Minibinder mutations against a TNase-like domain-containing protein

The target is a TNase-like domain-containing protein from Pseudomonadaceae.

Target sequence: MRRILSILLLSLSGAALAHEQCRVSAIDSGDRLTCRGDDGLSRSIHLRGIEAPDEPFAQRARETLQRLALGRTASLRAAQRQADGTLRAAVWVEPADCPGCGQTLDAGRALLSVGLARWRSADEQDAEEQGQYAFEEQEARARRIGLWRAP

Starting binder sequence: ELDIRYSAFEDEDGDWQIWIFLPRQGRFLAKARISGGKVKSLSYDSNLSEEEIREVLELLREVVKEKAQ

In silico complex, binder last:
């Protein structure tokens, strides 16, 4: 009977946990923000699956994203680097009314739910996320809220 | 048991958008809309257990009372 004690340096990289974290430092539009990581580097983020509306709703969409995300820690889910260096990611934030709850609110889905974004169905999303985003857009359209209130 | 929590924000029609989650597990559970003191839509995340569904429904009963219009 032979015992081999192997010391495995298991670098369980944070990649298996797949959620890059950063602090939101600027809201650039209703679908774009700037986020600073623990490395001190800023990242330009396009929120996956949404497209900000045109005026007259564009400013309101930006302001709503600001209330949801500015100054908060965000978790970037399934981030994909684009050719221009931006990251396309789902941006999950800590809810303003639930301190200590962690990054459990999907900011892009929240904008859809109140009619301040369109679903960008061409973005790569898994089937569950696609269904959730489509549902929120469909509800906002049916209720004629936000951008769906159109004259 | 489960440390279930929620976040709420009011939309322009006065409906409440309710996000339900388990913060210690970092898990989103469900999204609901409350209008006129009733749950008008409810969407569960995939793979909720029967216990998690019961906890969501129990929480929503309390949230409806708090957000009664």
């Amino acid at each position: 009977m032979r015992r081999i004690l192997s010391i495995l340096l298991l670098s369980l990289s944070g990649a298996a946990l797949a959620h890059e974290q950063c602090r939101v430092s600027a809201i650039d539009s209703g679908d774009r923000l700037t986020c600073r990581g623990d490395d001190g580097l800023s990242r330009s983020i396009h929120l996956r699956g949404i497209e900000a509306p045109d005026e007259p709703f564009a400013q309101r969409a930006r302001e709503t994203l600001q209330r949801l995300a500015l100054g908060r820690t965000a978790s970037l889910r399934a981030a994909q680097r684009q050719a221009d260096g931006t990251l396309r990611a789902a941006v999950w934030v800590e809810p303003a009314d639930c301190p200590g709850c962690g990054q459990t609110l999907d900011a892009g889905r929240a904008l859809l739910s109140v009619g301040l974004a369109r679903w960008r169905s061409a973005d790569e999303q898994d089937a569950e996320e696609q269904g959730q985003y489509a549902f929120e857009e469909q509800e906002a359209r049916a209720r004629r809220i936000g951008l769906w209130r159109a004259p | 048991e489960l440390d279930i929590r929620y976040s709420a924000f009011e939309d322009e029609d006065g409906d409440w958008q309710i996000w339900i989650f388990l913060p210690r597990q970092g898990r989103f559970l469900a999204k609901a809309r409350i209008s006129g003191g009733k749950v008008k839509s409810l969407s569960y995340d995939s793979n909720l257990s029967e216990e998690e569904i019961r906890e969501v429904l129990e929480l929503l009963r309390e949230v409806v009372k708090e957000k009664a219009q």

All structures and binding effects described here are computed, and however reasonable they look, none has been measured.

The first variant, E12L/W19Y, decreases predicted affinity relative to the starting design, which remains the baseline. In a binder loop, E12 forms salt bridges with target R60 and R149 and a hydrogen bond to the G146 backbone. Leucine can make none of these and only rests against R60. On binder strand 2, tyrosine keeps tryptophan's contacts with target L105 and R109 but loses D106 and A110. The missing loop charge is a plausible cause, though this pair does not separate the two mutations.

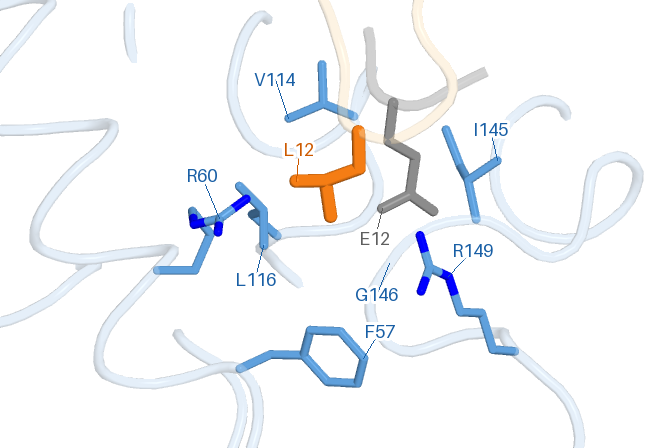
Binder E12L near target R60, I145, G146 and R149, with the old side chain in gray, the new one in orange and target residues in blue. The close-ups each come from a single predicted structure, whose polar contacts are dashed; the description keeps to bonds found in a majority of the models.

With D11W/W19Y, predicted affinity decreases sharply. In the baseline, D11 on binder strand 1 lies against target V114 and pairs with R143. Tryptophan removes that charge and adds considerable bulk, either of which could be disruptive. The variant cannot be placed reliably on the target, so its contacts are unknown.

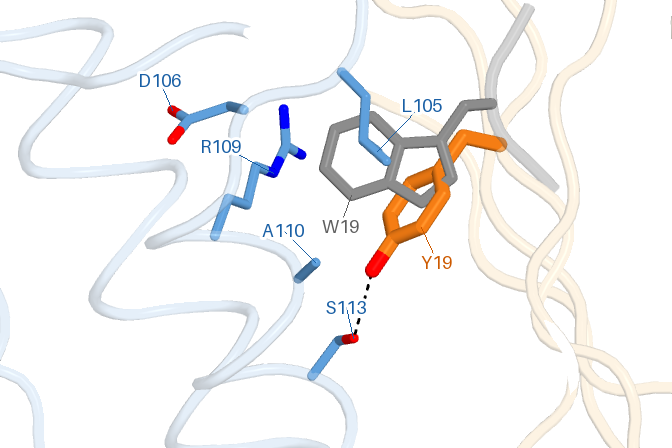
The W19Y mutation of this pair, with target L105, D106, R109, A110 and S113.

W19Y alone leaves predicted affinity about the same and is not kept. The tyrosine covers target L105 and R109, and a new hydrogen bond to S113 may offset the lost contact with D106 and A110. This points to E12L and D11W as the main causes of the earlier decreases.

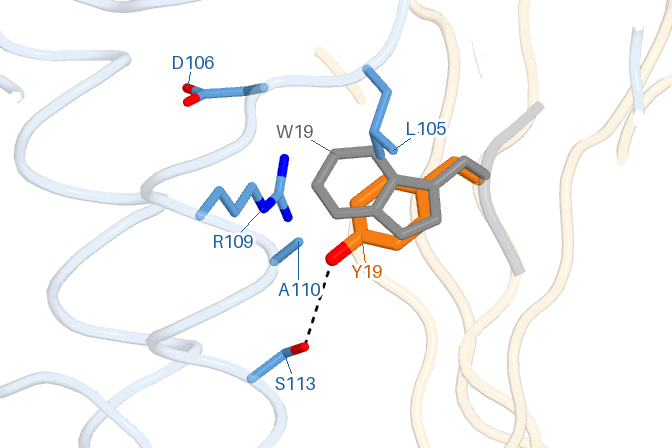
Binder W19Y beside target L105, R109 and S113.

Predicted affinity decreases steeply for K31Q/S41Y. K31 on binder strand 3 normally forms a salt bridge with target E136, while S41 on binder strand 4 hydrogen-bonds to target E139. Removing a positive charge and adding a large ring beside these helical glutamates could both be costly, but the modelled complex is too uncertain to show what the new side chains do.

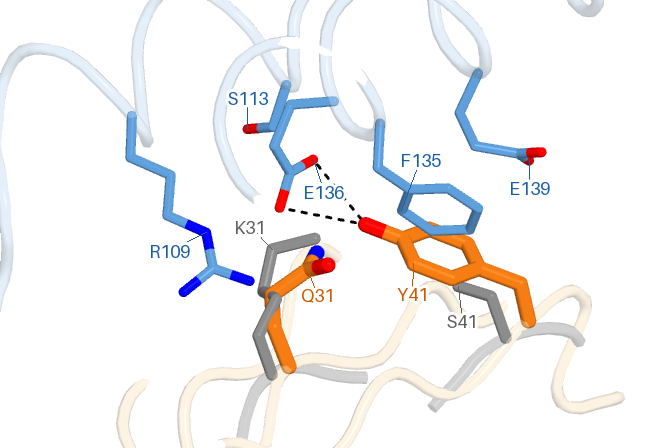
Binder K31Q/S41Y with target R109, F135, E136 and E139.

For W19F/G26E, predicted affinity increases greatly, and this variant becomes the baseline. Binder F19 retains contact with target L105, R109 and A110 and gives up D106. A compact, nonpolar ring may suit this patch better than tryptophan or tyrosine. On binder strand 3, E26 only grazes target R77, Q103 and T104. Elsewhere, binder D11 gains contact with target I145, binder Q17 meets target S113, and binder D45 hydrogen-bonds to target Q132. The contacts make F19 the likelier contributor, but neither mutation is tested alone.

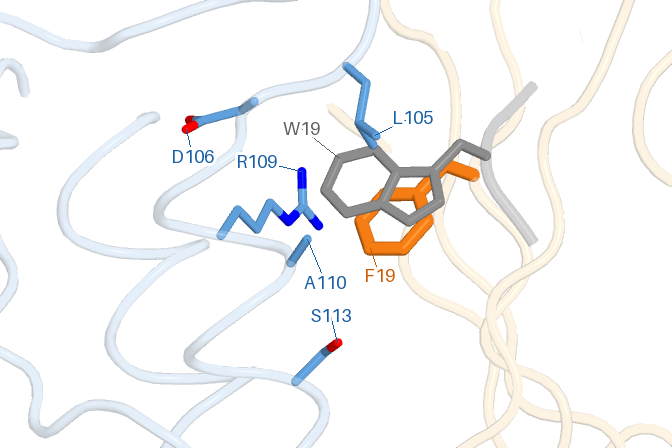
Binder W19F with target L105, D106, R109 and A110.

I4V/F9I increases predicted affinity, and both mutations join the baseline. Both lie on binder strand 1, where position 4 makes no consistent target contact before or after. Binder F9 rests against target L68, whereas I9 lightly brushes L68, L105, A110 and V114. A branched aliphatic side chain may fit this hydrophobic surface more easily, but such light contacts do not clearly explain the gain, and I4V could contribute indirectly.

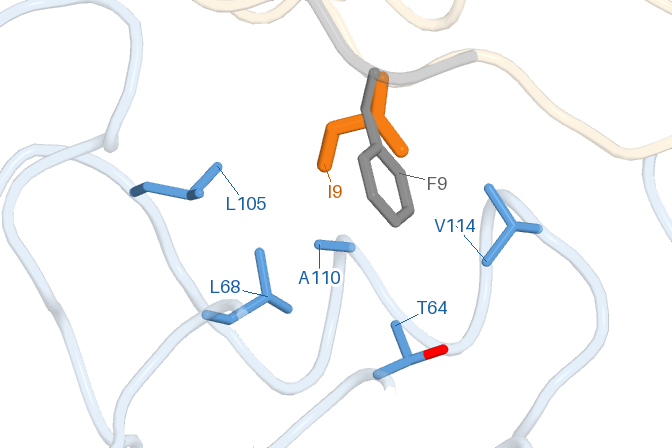
Binder F9I among target L68, L105, A110 and V114.

Predicted affinity is essentially unchanged by E12D, so the baseline keeps its glutamate. The shorter acid preserves the salt bridge to target R60 and the hydrogen bond to the G146 backbone, trading contact with I145 for a salt bridge to R149. Set beside E12L, this suggests that charge matters more here than length.

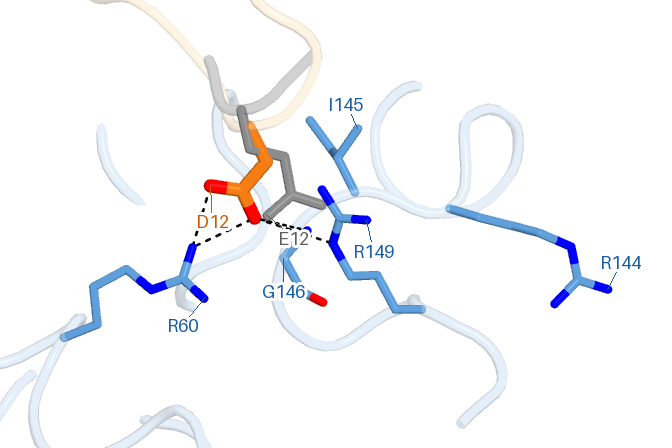
Binder E12D with target R60, I145, G146 and R149.

The pair E10Q/E12D also leaves predicted affinity level and is not adopted. Binder D12 again engages target R60, R149 and G146. Position 10 on binder strand 1 only skims target V114 as either glutamate or glutamine, so its charge appears to add little.

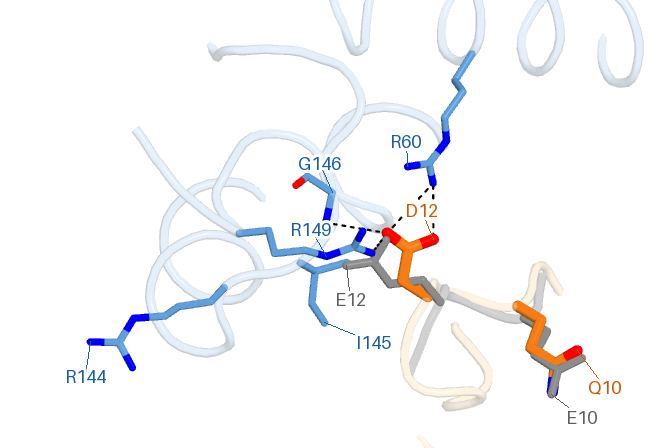
Binder E10Q/E12D, shown with target R60, G146 and R149.

With F28Y/S43N, predicted affinity holds steady and the baseline stands. On binder strand 3, Y28 stays against target W92, exchanges R109 for D106, and hydrogen-bonds to the backbone of T104 and D106. N43 on binder strand 4 reaches target F135. Salt bridges appear elsewhere while other contacts disappear. New polar interactions need not give a net gain, since the groups involved must first give up their bonds to water.

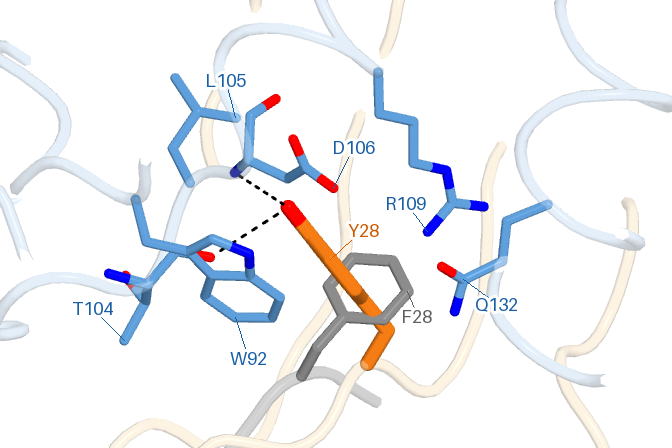
Binder F28Y with target W92, T104, D106 and R109.

F19M causes a large decrease in predicted affinity. Methionine still touches target L105 and A110 but no longer lies against R109, a contact that tryptophan, tyrosine and phenylalanine all make. Hydrophobicity alone therefore seems insufficient at binder position 19. A flat, rigid ring probably covers the arginine side chain better than a flexible thioether can.

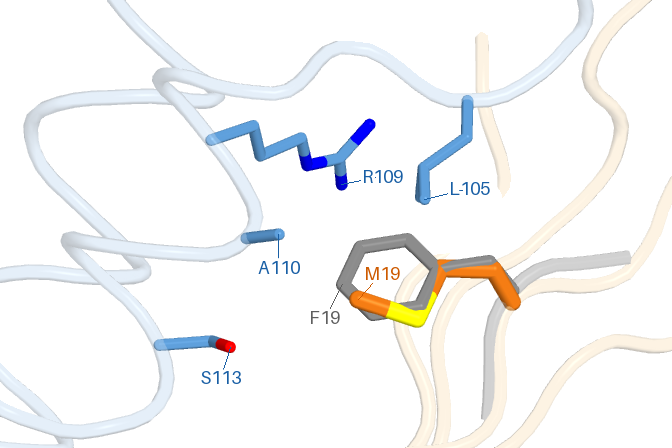
Binder F19M next to target L105, R109 and A110.

For E12H/Q17E, predicted affinity decreases strongly. Binder H12 hydrogen-bonds to target R60 and R149, but the salt bridge to R60 and the bond to the G146 backbone are gone. On binder strand 2, E17 touches target S113 and V114 without glutamine's hydrogen bond to the S113 backbone. Binder D11 also loses its salt bridge to target R143. The result fits a need for an acid at position 12, although Q17E may share the cost.

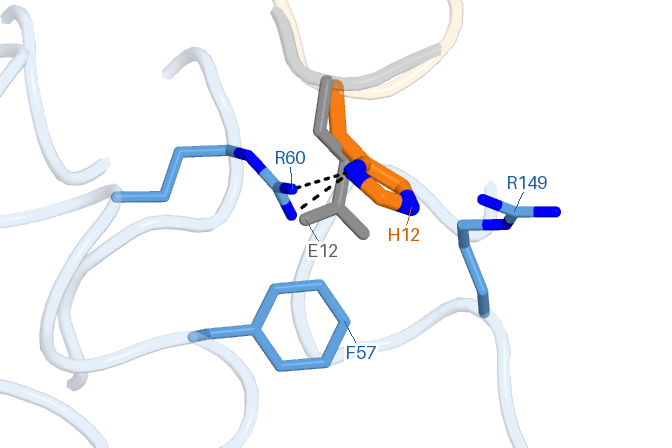
Binder E12H with target F57, R60 and R149, the old binder superimposed on the new pose.

K31R/S41K makes no appreciable difference to predicted affinity and is not carried forward. Binder R31 preserves the salt bridge to target E136, though it sits near the like charge of R109. Binder K41 lies against target F135 and replaces serine's hydrogen bond to E139 with a salt bridge. These acidic partners seem to accept either basic side chain, with any gain perhaps offset by repulsion and by contacts lost elsewhere.

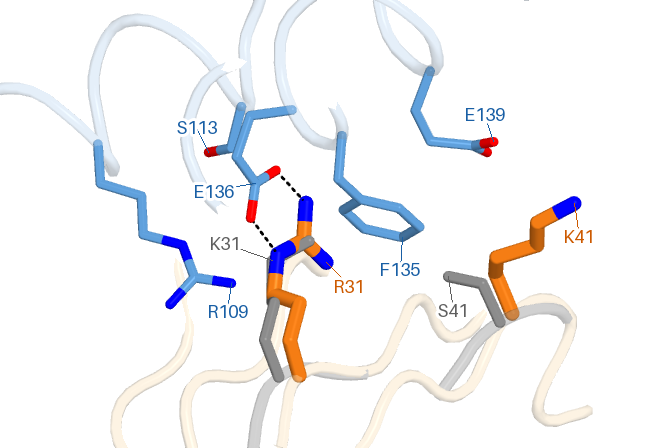
Binder K31R/S41K with target R109, F135, E136 and E139.

Predicted affinity decreases with D15W/K31I. On binder strand 2, W15 still touches target R143, and binder I31 still touches target R109 and E136, but the salt bridges from these positions to R143 and E136 are lost. Nonpolar contact appears to be a poor substitute for charge pairing here, though the cost cannot be divided between the mutations.

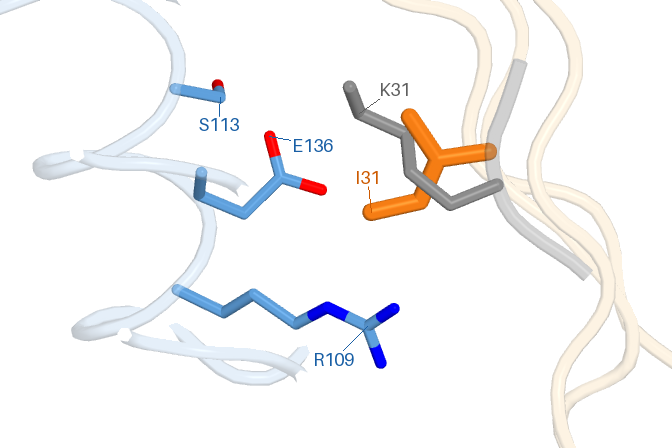
Binder K31I with target R109, S113 and E136.

R5H/S7Q, on binder strand 1, decreases predicted affinity. Binder R5 spans C98 and C101 in a target loop, while the shorter histidine reaches only C98. Binder Q7 keeps serine's contacts with target P95 and D97 and adds hydrogen bonds to the A96 and D97 backbone, but the backbone of binder A8 loses its bond to D97. One reading is that the pair disturbs how the strand sits against this loop.

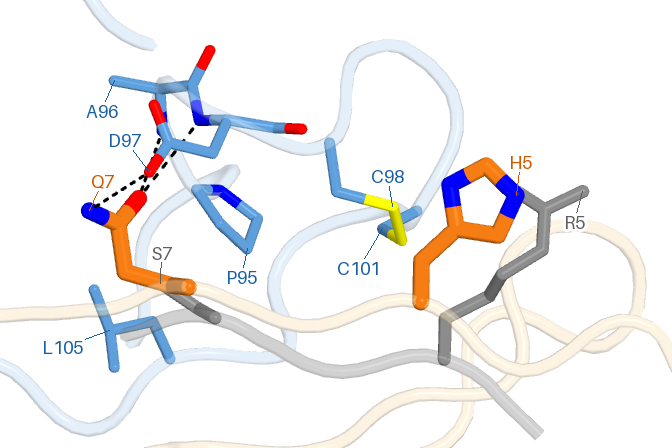
Binder R5H/S7Q along target P95, A96, D97, C98 and C101.

With F21R, predicted affinity decreases markedly. F21 on binder strand 2 nestles among target P95, C98, C101 and T104. Arginine hydrogen-bonds to T104 and stays by C101 but leaves P95 and C98, and binder S7 loses its hydrogen bond to target D97. This largely nonpolar site appears to favor a ring over a charged chain, even one that adds hydrogen bonds.

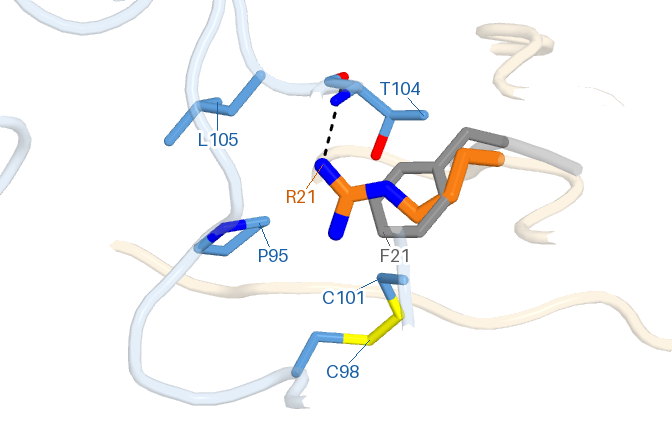
Binder F21R with target P95, C98, C101 and T104.

Y6T/D11N brings a steep decrease in predicted affinity, and no dependable binding arrangement emerges. In the baseline, Y6 on binder strand 1 has only glancing contact with target D97 and C98, whereas binder D11 touches target V114 and I145 and pairs with R143. Asparagine is close to aspartate in size, so together with D11W this suggests that the charge matters. An effect of Y6T, perhaps on the binder's fold, cannot be excluded.

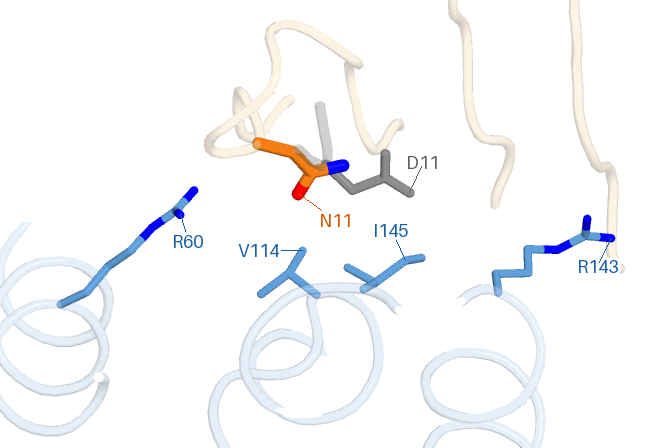
Binder D11N with target R60, V114, R143 and I145.

Predicted affinity decreases greatly for K31Y/S41Y. Both binder tyrosines lean on target F135, and Y31 also touches E136, but the salt bridge to E136 and the hydrogen bond to E139 vanish. Binder E12 and D13 also lose contact with target I145. As with K31Q/S41Y, the cause could be the missing charge at 31, the ring at 41, or both.

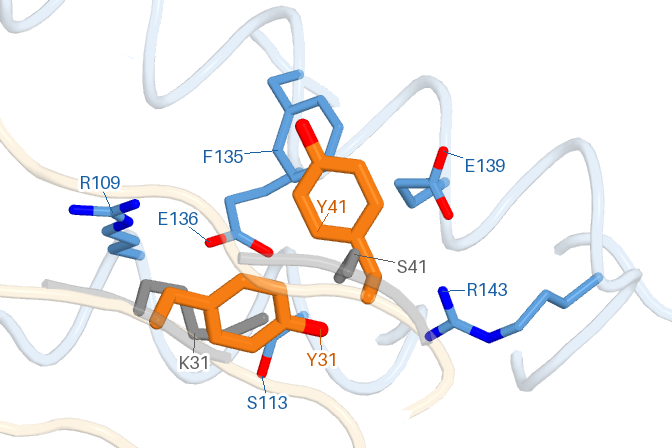
Binder K31Y/S41Y with target F135, E136 and E139.

P23V increases predicted affinity and enters the baseline. This binder loop position touches target C101 as either proline or valine. Binder E26 gains contact with target Q103 and binder S43 with target F135, while other contacts lapse, including the hydrogen bond from binder S41 to target E139. Releasing proline's backbone constraint may let the binder settle differently, but the local contacts do not explain the gain.

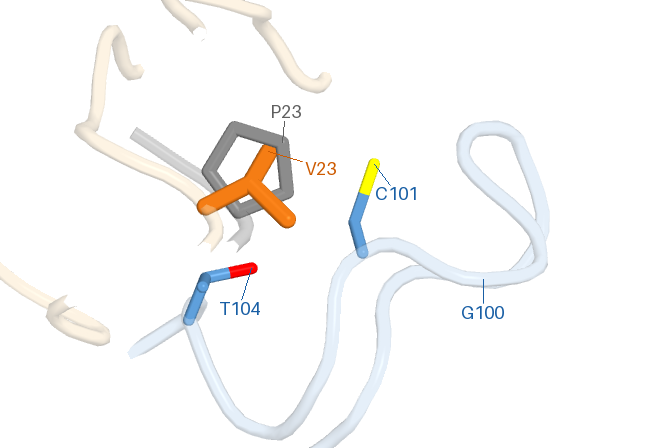
Binder P23V beside target G100, C101 and T104.

With Q17I/F21P, predicted affinity decreases sharply. Binder I17 keeps contact with target S113 and adds V114, but binder P21 retains only target T104, losing P95, C98 and C101. Proline also lacks the backbone NH used in strand pairing and may distort the sheet, which could explain why binder D11 and D13 lose their salt bridges to target R143. Given F21R, position 21 is the likelier cause, although Q17I is not tested separately.

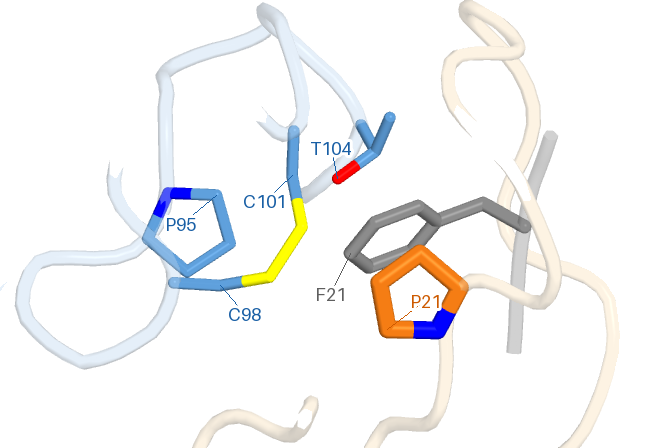
Binder F21P with target P95, C98, C101 and T104.

The best design overall carries I4V/F9I/W19F/P23V/G26E. Its predicted affinity is far above that of the starting design, and its interface is modelled with confidence.

Final binder sequence: ELDVRYSAIEDEDGDWQIFIFLVRQERFLAKARISGGKVKSLSYDSNLSEEEIREVLELLREVVKEKAQ

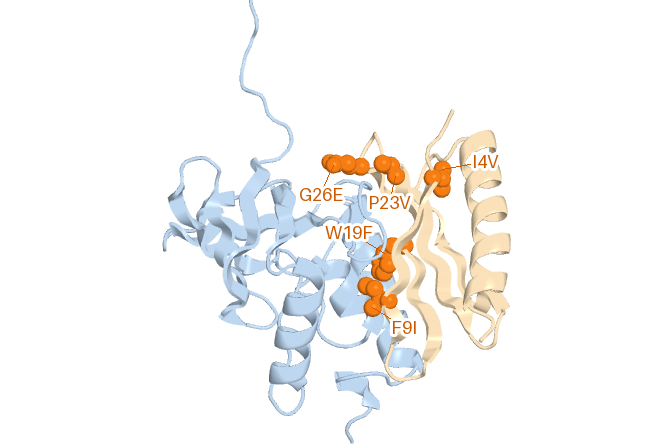
The final complex, with the target in pale blue, the binder in pale orange and side chains that differ from the start as orange spheres.

Against this target, the predictions favor a binder with nonpolar side chains in the middle of its sheet and complementary charges nearby. Phenylalanine is favored at binder position 19, against target L105, R109 and A110, and at 21, against target P95, C98, C101 and T104. Valine is preferred to proline at binder position 23. Binder I9 lies by target A110 and binder E26 along target G102 to T104, though each was introduced with another mutation and its own contribution is uncertain. Binder R5 and S7 appear worth keeping along the target loop from P95 to C101.

The predictions also favor acids facing the target's arginines: binder D11, D13 and D15 pair with target R143, and either glutamate or aspartate at binder position 12 pairs with target R60 and R149. Opposite target E136, binder position 31 does best with lysine or arginine, while binder R33 pairs with target E139. Changes to avoid are removing these charge pairs, replacing the rings at 19 or 21 with flexible, charged or strand-breaking residues, and combining tyrosine at 41 with a neutral residue at 31. Extra hydrogen bonds or salt bridges do not reliably increase predicted affinity, so each is best weighed against the contacts it displaces.